Designing a helical minibinder for KhpA

A surface that mixes oily side chains with charged ones poses a chemical problem: a binder must shield the former from water without stranding charges or hydrogen-bonding groups. Here that surface is a mostly helical site on KhpA, a bacterial RNA-binding protein, and the binder has 92 residues.

Target sequence: MKNLLEFIIKSLVDKPDEVKVDLSEKDGEIILTFSVNKEDMGKVIGKDGKIIKAIRTIIRARSIKEGKRVEINLEEKT

Starting binder: HLTIKEFANEARGFRNFLESGKEKGLVPTFINLLLIYEAAIHRQNELKAAGSKSKVSKKEKKRLARVIDELFDLIIEYKNKIHAVKAAKANQ

Computed backbone of the complex, before any changes:
Amino acid sequence: MKNLLEFIIKSLVDKPDEVKVDLSEKDGEIILTFSVNKEDMGKVIGKDGKIIKAIRTIIRARSIKEGKRVEINLEEKT
Amino acid sequence: HLTIKEFANEARGFRNFLESGKEKGLVPTFINLLLIYEAAIHRQNELKAAGSKSKVSKKEKKRLARVIDELFDLIIEYKNKIHAVKAAKANQ
Repeated sequence: MKNLLEFIIKSLVDKPDEVKVDLSEKDGEIILTFSVNKEDMGKVIGKDGKIIKAIRTIIRARSIKEGKRVEINLEEKT
Repeated sequence: HLTIKEFANEARGFRNFLESGKEKGLVPTFINLLLIYEAAIHRQNELKAAGSKSKVSKKEKKRLARVIDELFDLIIEYKNKIHAVKAAKANQ
């Protein structure tokens, strides 16, 4: 799941070397937190949030097949 | 809103483009693939919620499930191709 999320995000952005994906676990749930360069945020979110919604759908579909619960967080950089 | 047949046609189109070997337009096509996958999952969830009230047959629901599996396989293949293309350019 971490590698799939990372590869999808890197395929979408102009600065793939600035993509960071962290995996942690809380209360039996996998938490994937990722960040991108500030100028790539729009490429990941997409119009009306449609791209980030699709990304979450893809990762959640994979997590169900693996029998795991997952949360995907996009971290905003200031 | 796409019909189940239209989702199947989209999957075929994504497969044909990938098999063409073309690199131009690969990332924009991948973005459309992600959006079509989300729409197909949404359609499936709508059909599950409607249950027997849906006019869509059990056979057509199984067709949609197979299309979703194909779309996911395409997502994996497209990401691998994009990374291979990017890796080749980084070595130039």

Every structure and binding outcome described here is computed, not measured. Substitutions are always in the binder, and each mutant is built on and compared with the reference, the best design so far.

1. What does aspartate in place of Glu38, on helix 2, do? Result: The mutant is predicted to bind much more tightly and becomes the reference. Glutamate lies against the target's Lys53, Ala54 and Thr57, forming a salt bridge with Lys53. Aspartate keeps that bridge and hydrogen-bonds to Thr57, suggesting that the shorter chain positions its carboxylate better. On helix 3, the binder's Lys86 also gains a hydrogen bond to the backbone of target Val13.

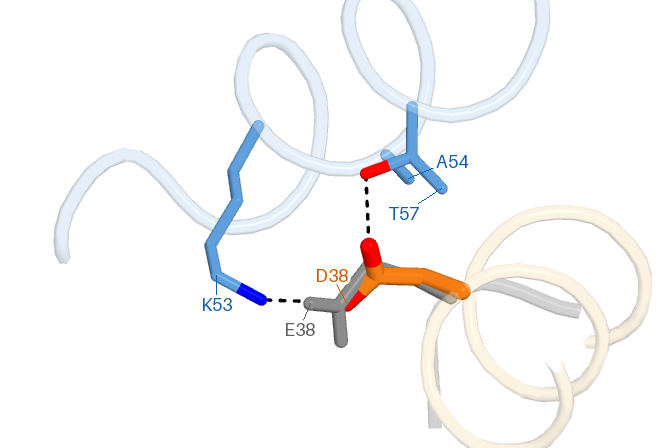
Aspartate in place of Glu38 beside target Lys53, Ala54 and Thr57, with the old side chain gray, the new one orange and target residues blue. Dashes in these pictures mark polar contacts in a single prediction; some don't hold up in repeat predictions, and the text doesn't count them.

2. How does aspartate in place of Lys86, on helix 3, fare? Result: The modelled interaction gets much weaker, so lysine stays. Lysine hydrogen-bonds to the backbone of the target's Lys10, Ser11 and Val13, whereas aspartate makes no lasting contact. Short and negative, it is probably unable to reach or donate to those carbonyl oxygens.

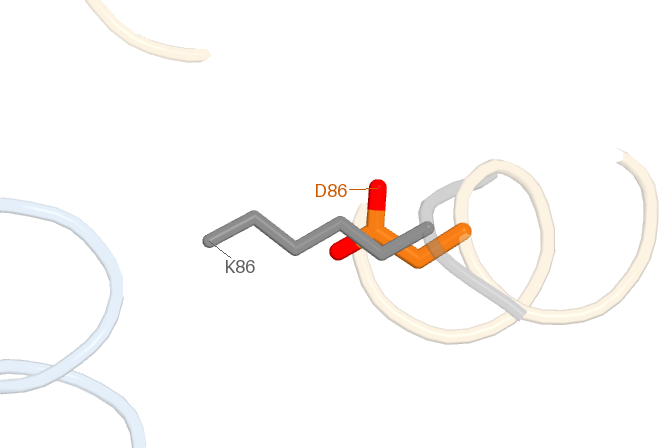
Aspartate in place of Lys86, with the old binder overlaid on the new pose and no target residue near enough to draw.

3. What about arginine in place of Phe30, on helix 2, with histidine in place of Lys86? Result: Predicted binding is far worse, and both are dropped. Phenylalanine covers the target's Ile8, Ser11 and Leu12, but the mutant cannot be placed reliably. A charge against that oily patch, a loss of reach at position 86, or both could be responsible.

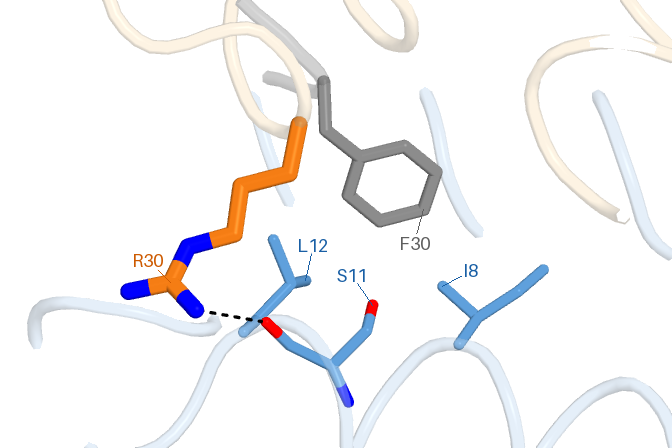
Arginine in place of Phe30, with target Ile8, Ser11 and Leu12.

4. What happens with lysine in place of Ile75, on helix 3? Result: The predicted effect is strongly negative, and isoleucine stays. It rests against the target's Ile58, while the lysine mutant has no dependable bound structure. Burying a charge in this hydrocarbon contact is the likely cost.

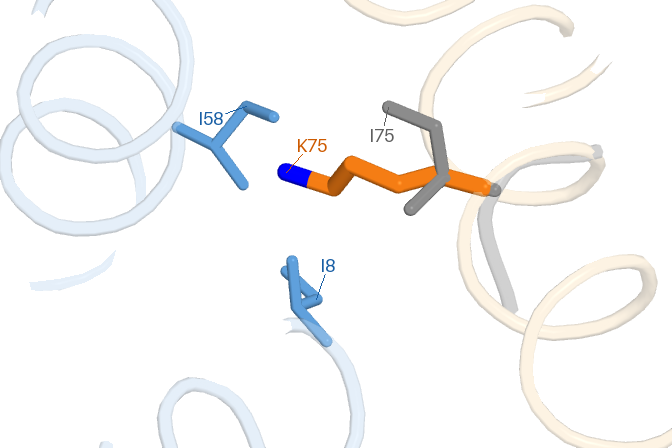
Lysine in place of Ile75, overlaid on the reference pose, with target Ile8 and Ile58.

5. How do tyrosine in place of Phe30 and arginine in place of Ile82, on helix 3, fare? Result: The pair is predicted to weaken binding greatly and is discarded. Tyrosine keeps the target's Ile8 and Ser11 but loses Leu12; arginine only grazes Ser11, which isoleucine lies against. The binder's Lys86 also loses hydrogen bonds to target Lys10 and Ser11. Added polarity at either position may disturb the fit.

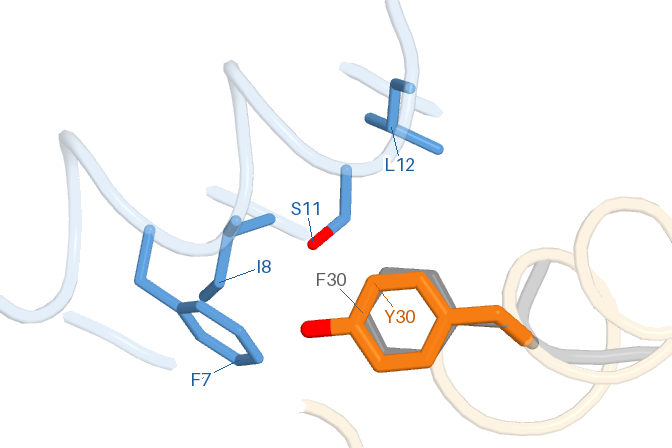
Tyrosine in place of Phe30, with target Phe7, Ile8, Ser11 and Leu12.

6. What does phenylalanine in place of Leu35, on helix 2, do? Result: Predicted binding is about the same, so leucine stays. Leucine touches the target's Lys50, and the ring extends to Ile51 too. There appears to be room for bulk here, but no reward for it.

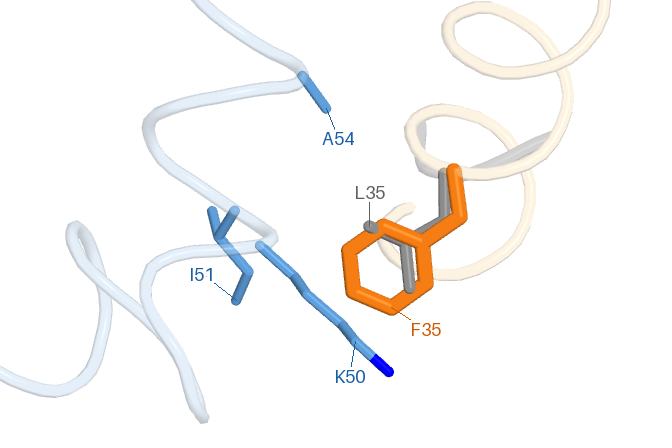
Phenylalanine in place of Leu35, with target Lys50, Ile51 and Ala54.

7. What follows from threonine in place of Ile31, on helix 2, with proline in place of Ile82? Result: The mutant is predicted to bind far more weakly and is set aside. Threonine retains the target's Ile51 but loses Leu12. Proline loses target Ser11, and the binder's nearby His83 and Lys86 shed contacts. This suggests that proline distorts helix 3, though threonine's polarity may also contribute.

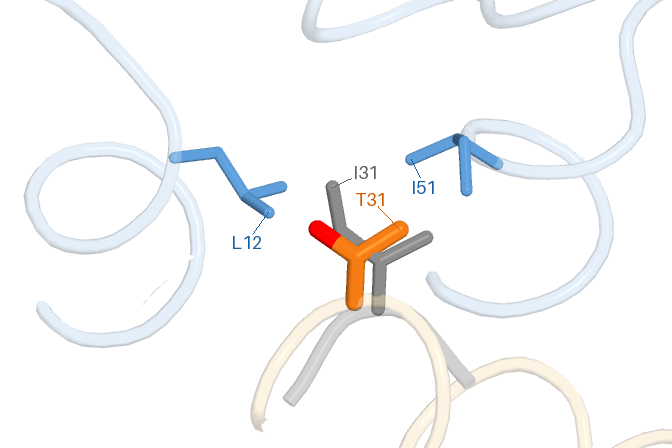
Threonine in place of Ile31, with target Leu12 and Ile51.

8. What about phenylalanine in place of Tyr37, on helix 2? Result: The modelled interaction is essentially unchanged, and tyrosine remains. Tyrosine leans on the target's Ile58; phenylalanine also meets Thr57 and Ala61. The hydroxyl seems dispensable.

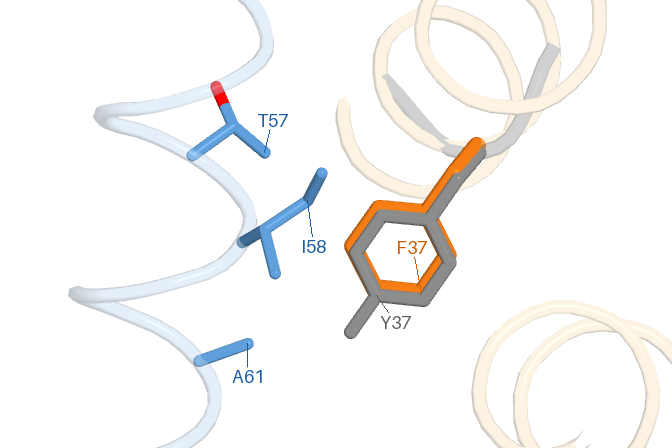
Phenylalanine in place of Tyr37, with target Thr57, Ile58 and Ala61.

9. What do lysine in place of Arg12, on helix 1, and arginine in place of Lys86 do? Result: The predicted effect is positive, and this mutant becomes the reference. Neither side chain at binder position 12 engages the target steadily. Arg86 preserves the backbone hydrogen bonds to target Lys10, Ser11 and Val13 and also nestles against Ser11. Its broad guanidinium group may suit those carbonyls, but neither substitution is tested alone.

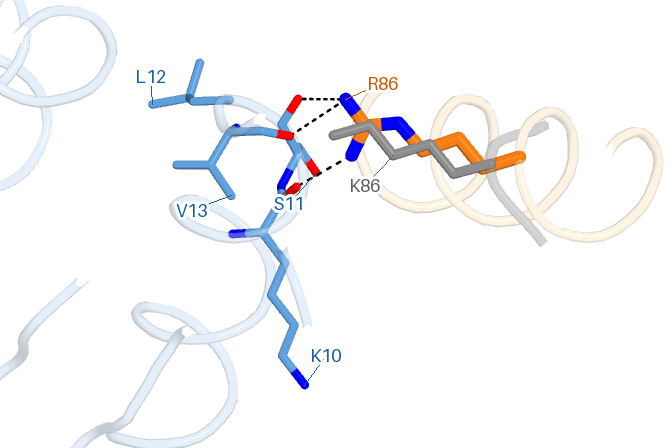
Arginine in place of Lys86, with target Lys10, Ser11, Leu12 and Val13.

10. How do glutamate in place of Leu35 and leucine in place of Ile82 fare? Result: The modelled interaction becomes much weaker, so neither is kept. Leu82 meets the target's Ser11 just as isoleucine does. Glutamate gives up leucine's close contact with target Lys50, only brushing it, Ile51 and Ala54. Lost nonpolar packing at position 35 is a plausible cause, although the pair is not separated.

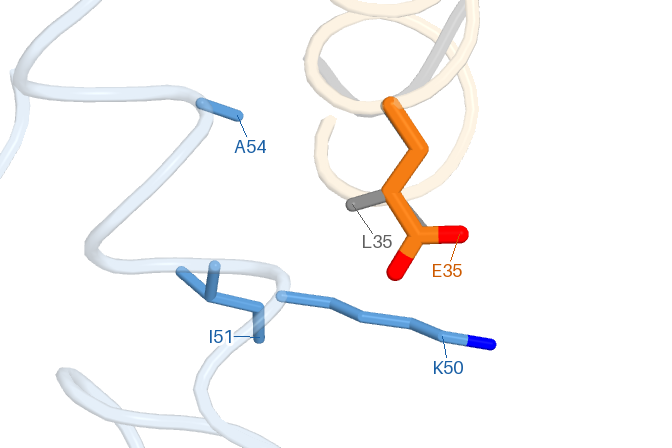
Glutamate in place of Leu35, with target Lys50, Ile51 and Ala54.

11. What happens with lysine in place of Val27, on helix 2, and alanine in place of Lys79, on helix 3? Result: The mutant is predicted to bind better and takes over as the reference. Valine merely skims the target's Ser11, whereas lysine lies along Leu12 and forms a salt bridge with Asp14 in a target loop. Ala79 gives up target Leu4 but keeps Phe7, which the binder's Ile76 and Asn80 now also touch. The binder's Arg86 trades target Ser11 for Pro16. The new charge pair, a closer approach to Phe7, or both may explain the gain.

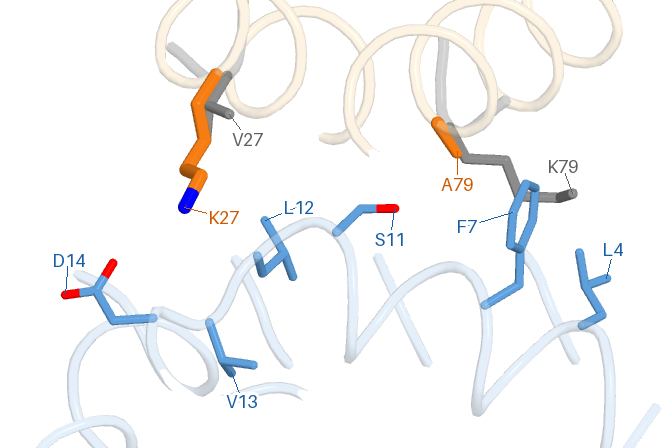
Alanine in place of Lys79 and lysine in place of Val27, with target Leu4, Phe7, Ser11, Leu12, Val13 and Asp14.

12. What about leucine in place of Ile31 and arginine in place of Leu34, both on helix 2? Result: These are predicted to weaken binding sharply and are dropped. Both original residues contact the target's Leu12, and Ile31 also meets Ile51. The mutant yields no trustworthy arrangement. Arginine's charge in oily surroundings is the likelier problem, though leucine's different shape could matter.

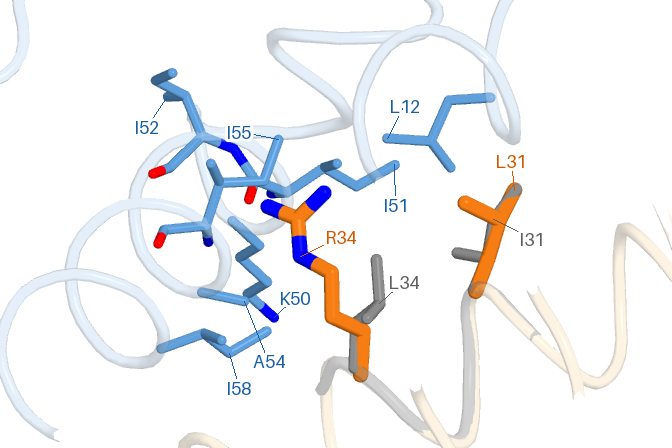
Arginine in place of Leu34 and leucine in place of Ile31, overlaid on the reference pose, with target Leu12, Ile51, Ala54, Ile55 and Ile58 among the residues drawn.

13. What do phenylalanine in place of Leu35 and tyrosine in place of Phe72, on helix 3, do? Result: The predicted effect is neutral, and the reference stands. Phe35 again adds the target's Ile51 to Lys50. Tyr72 meets target Leu4, Ile58 and Arg62 as phenylalanine does, so its hydroxyl appears tolerated.

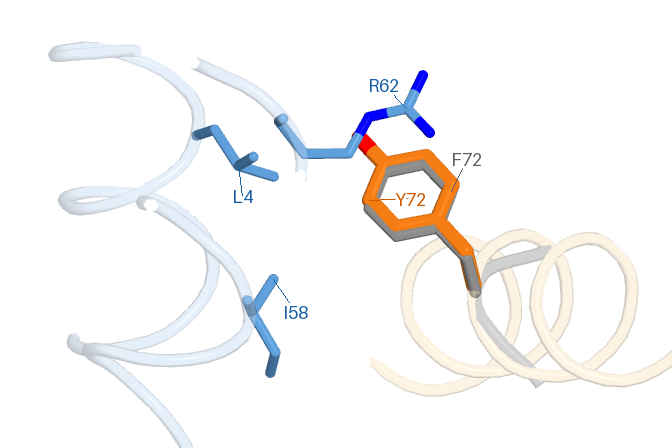
Tyrosine in place of Phe72, with target Leu4, Ile58 and Arg62.

14. How do valine in place of Ile31 and asparagine in place of Asp69, on helix 3, fare? Result: Predicted binding hardly changes, and neither is adopted. Valine keeps the target's Ile51 but loses Leu12, while either residue at 69 only grazes target Lys65. Since threonine at 31 also loses Leu12, that loss alone probably does not explain mutant 7.

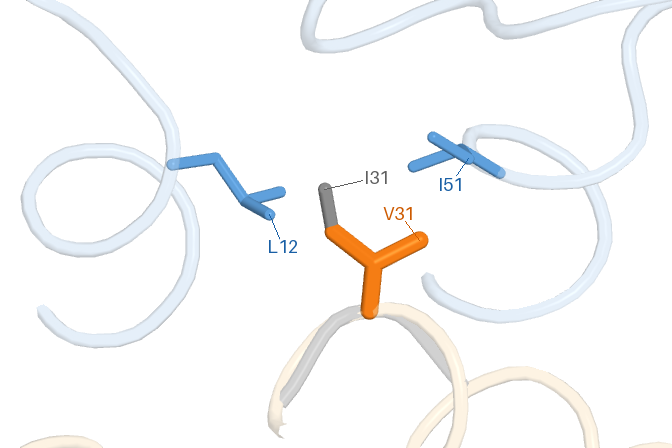
Valine in place of Ile31, with target Leu12 and Ile51.

15. What follows from methionine in place of Leu34? Result: The modelled interaction holds about level, so leucine stays. Leucine touches the target's Leu12; flexible methionine also reaches Ile8, Ala54, Ile55 and Ile58, while the binder's Ile76 loses target Phe7. The contacts do not explain why this wider reach brings no gain.

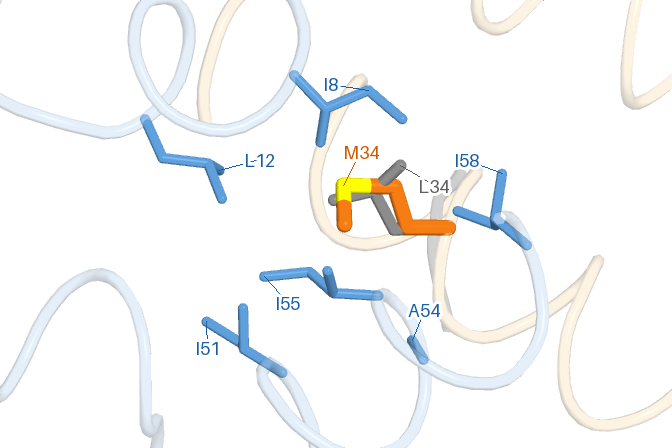
Methionine in place of Leu34, with target Ile8, Leu12, Ile51, Ala54, Ile55 and Ile58.

16. What happens with glutamine in place of Asn80 and asparagine in place of His83, both on helix 3? Result: The mutant is predicted to bind about as well and is not carried forward. Glutamine preserves contact with the target's Phe7. Histidine lies against target Phe7 and Lys10 and hydrogen-bonds to Ser11 and the Phe7 backbone, whereas asparagine only skims them. Those bonds may do little more than replace bonds to water.

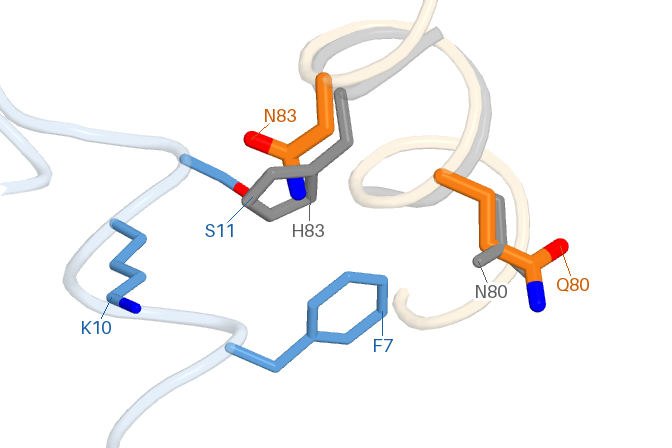
Asparagine in place of His83 and glutamine in place of Asn80, with target Phe7, Lys10 and Ser11.

The best design is mutant 11, which carries Lys12, Lys27, Asp38, Ala79 and Arg86. It is predicted to bind far more tightly than the starting binder, with a confidently modelled interface.

Final binder: HLTIKEFANEAKGFRNFLESGKEKGLKPTFINLLLIYDAAIHRQNELKAAGSKSKVSKKEKKRLARVIDELFDLIIEYANKIHAVRAAKANQ

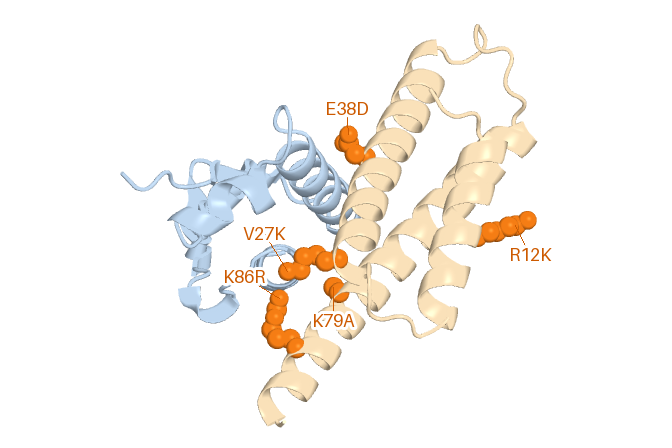
The final complex, with the target pale blue, the binder pale orange and side chains that differ from the start as orange spheres.

What does this target want from a binder? The predictions favor a nonpolar center on helices 2 and 3, where binder Phe30, Ile31, Leu34, Phe72 and Ile75 cover target Leu4, Ile8, Leu12, Ile51 and Ile58. Conservative swaps at 31, 34, 35, 37 and 72 can be tolerated, but broader contact alone brings no predicted gain.

Around that center, they favor matched polar groups: aspartate at 38 for the target's Lys53 and Thr57, and a long, positive donor at 86 for the target backbone around Lys10 and Val13. Lysine at 27, facing target Asp14, is favored together with a small alanine at 79, against target Phe7.

The predictions argue against lysine at 75 and aspartate at 86. Less certainly, because these appear only in pairs, they disfavor charges at 30, 34, 35 and 82, and proline at 82.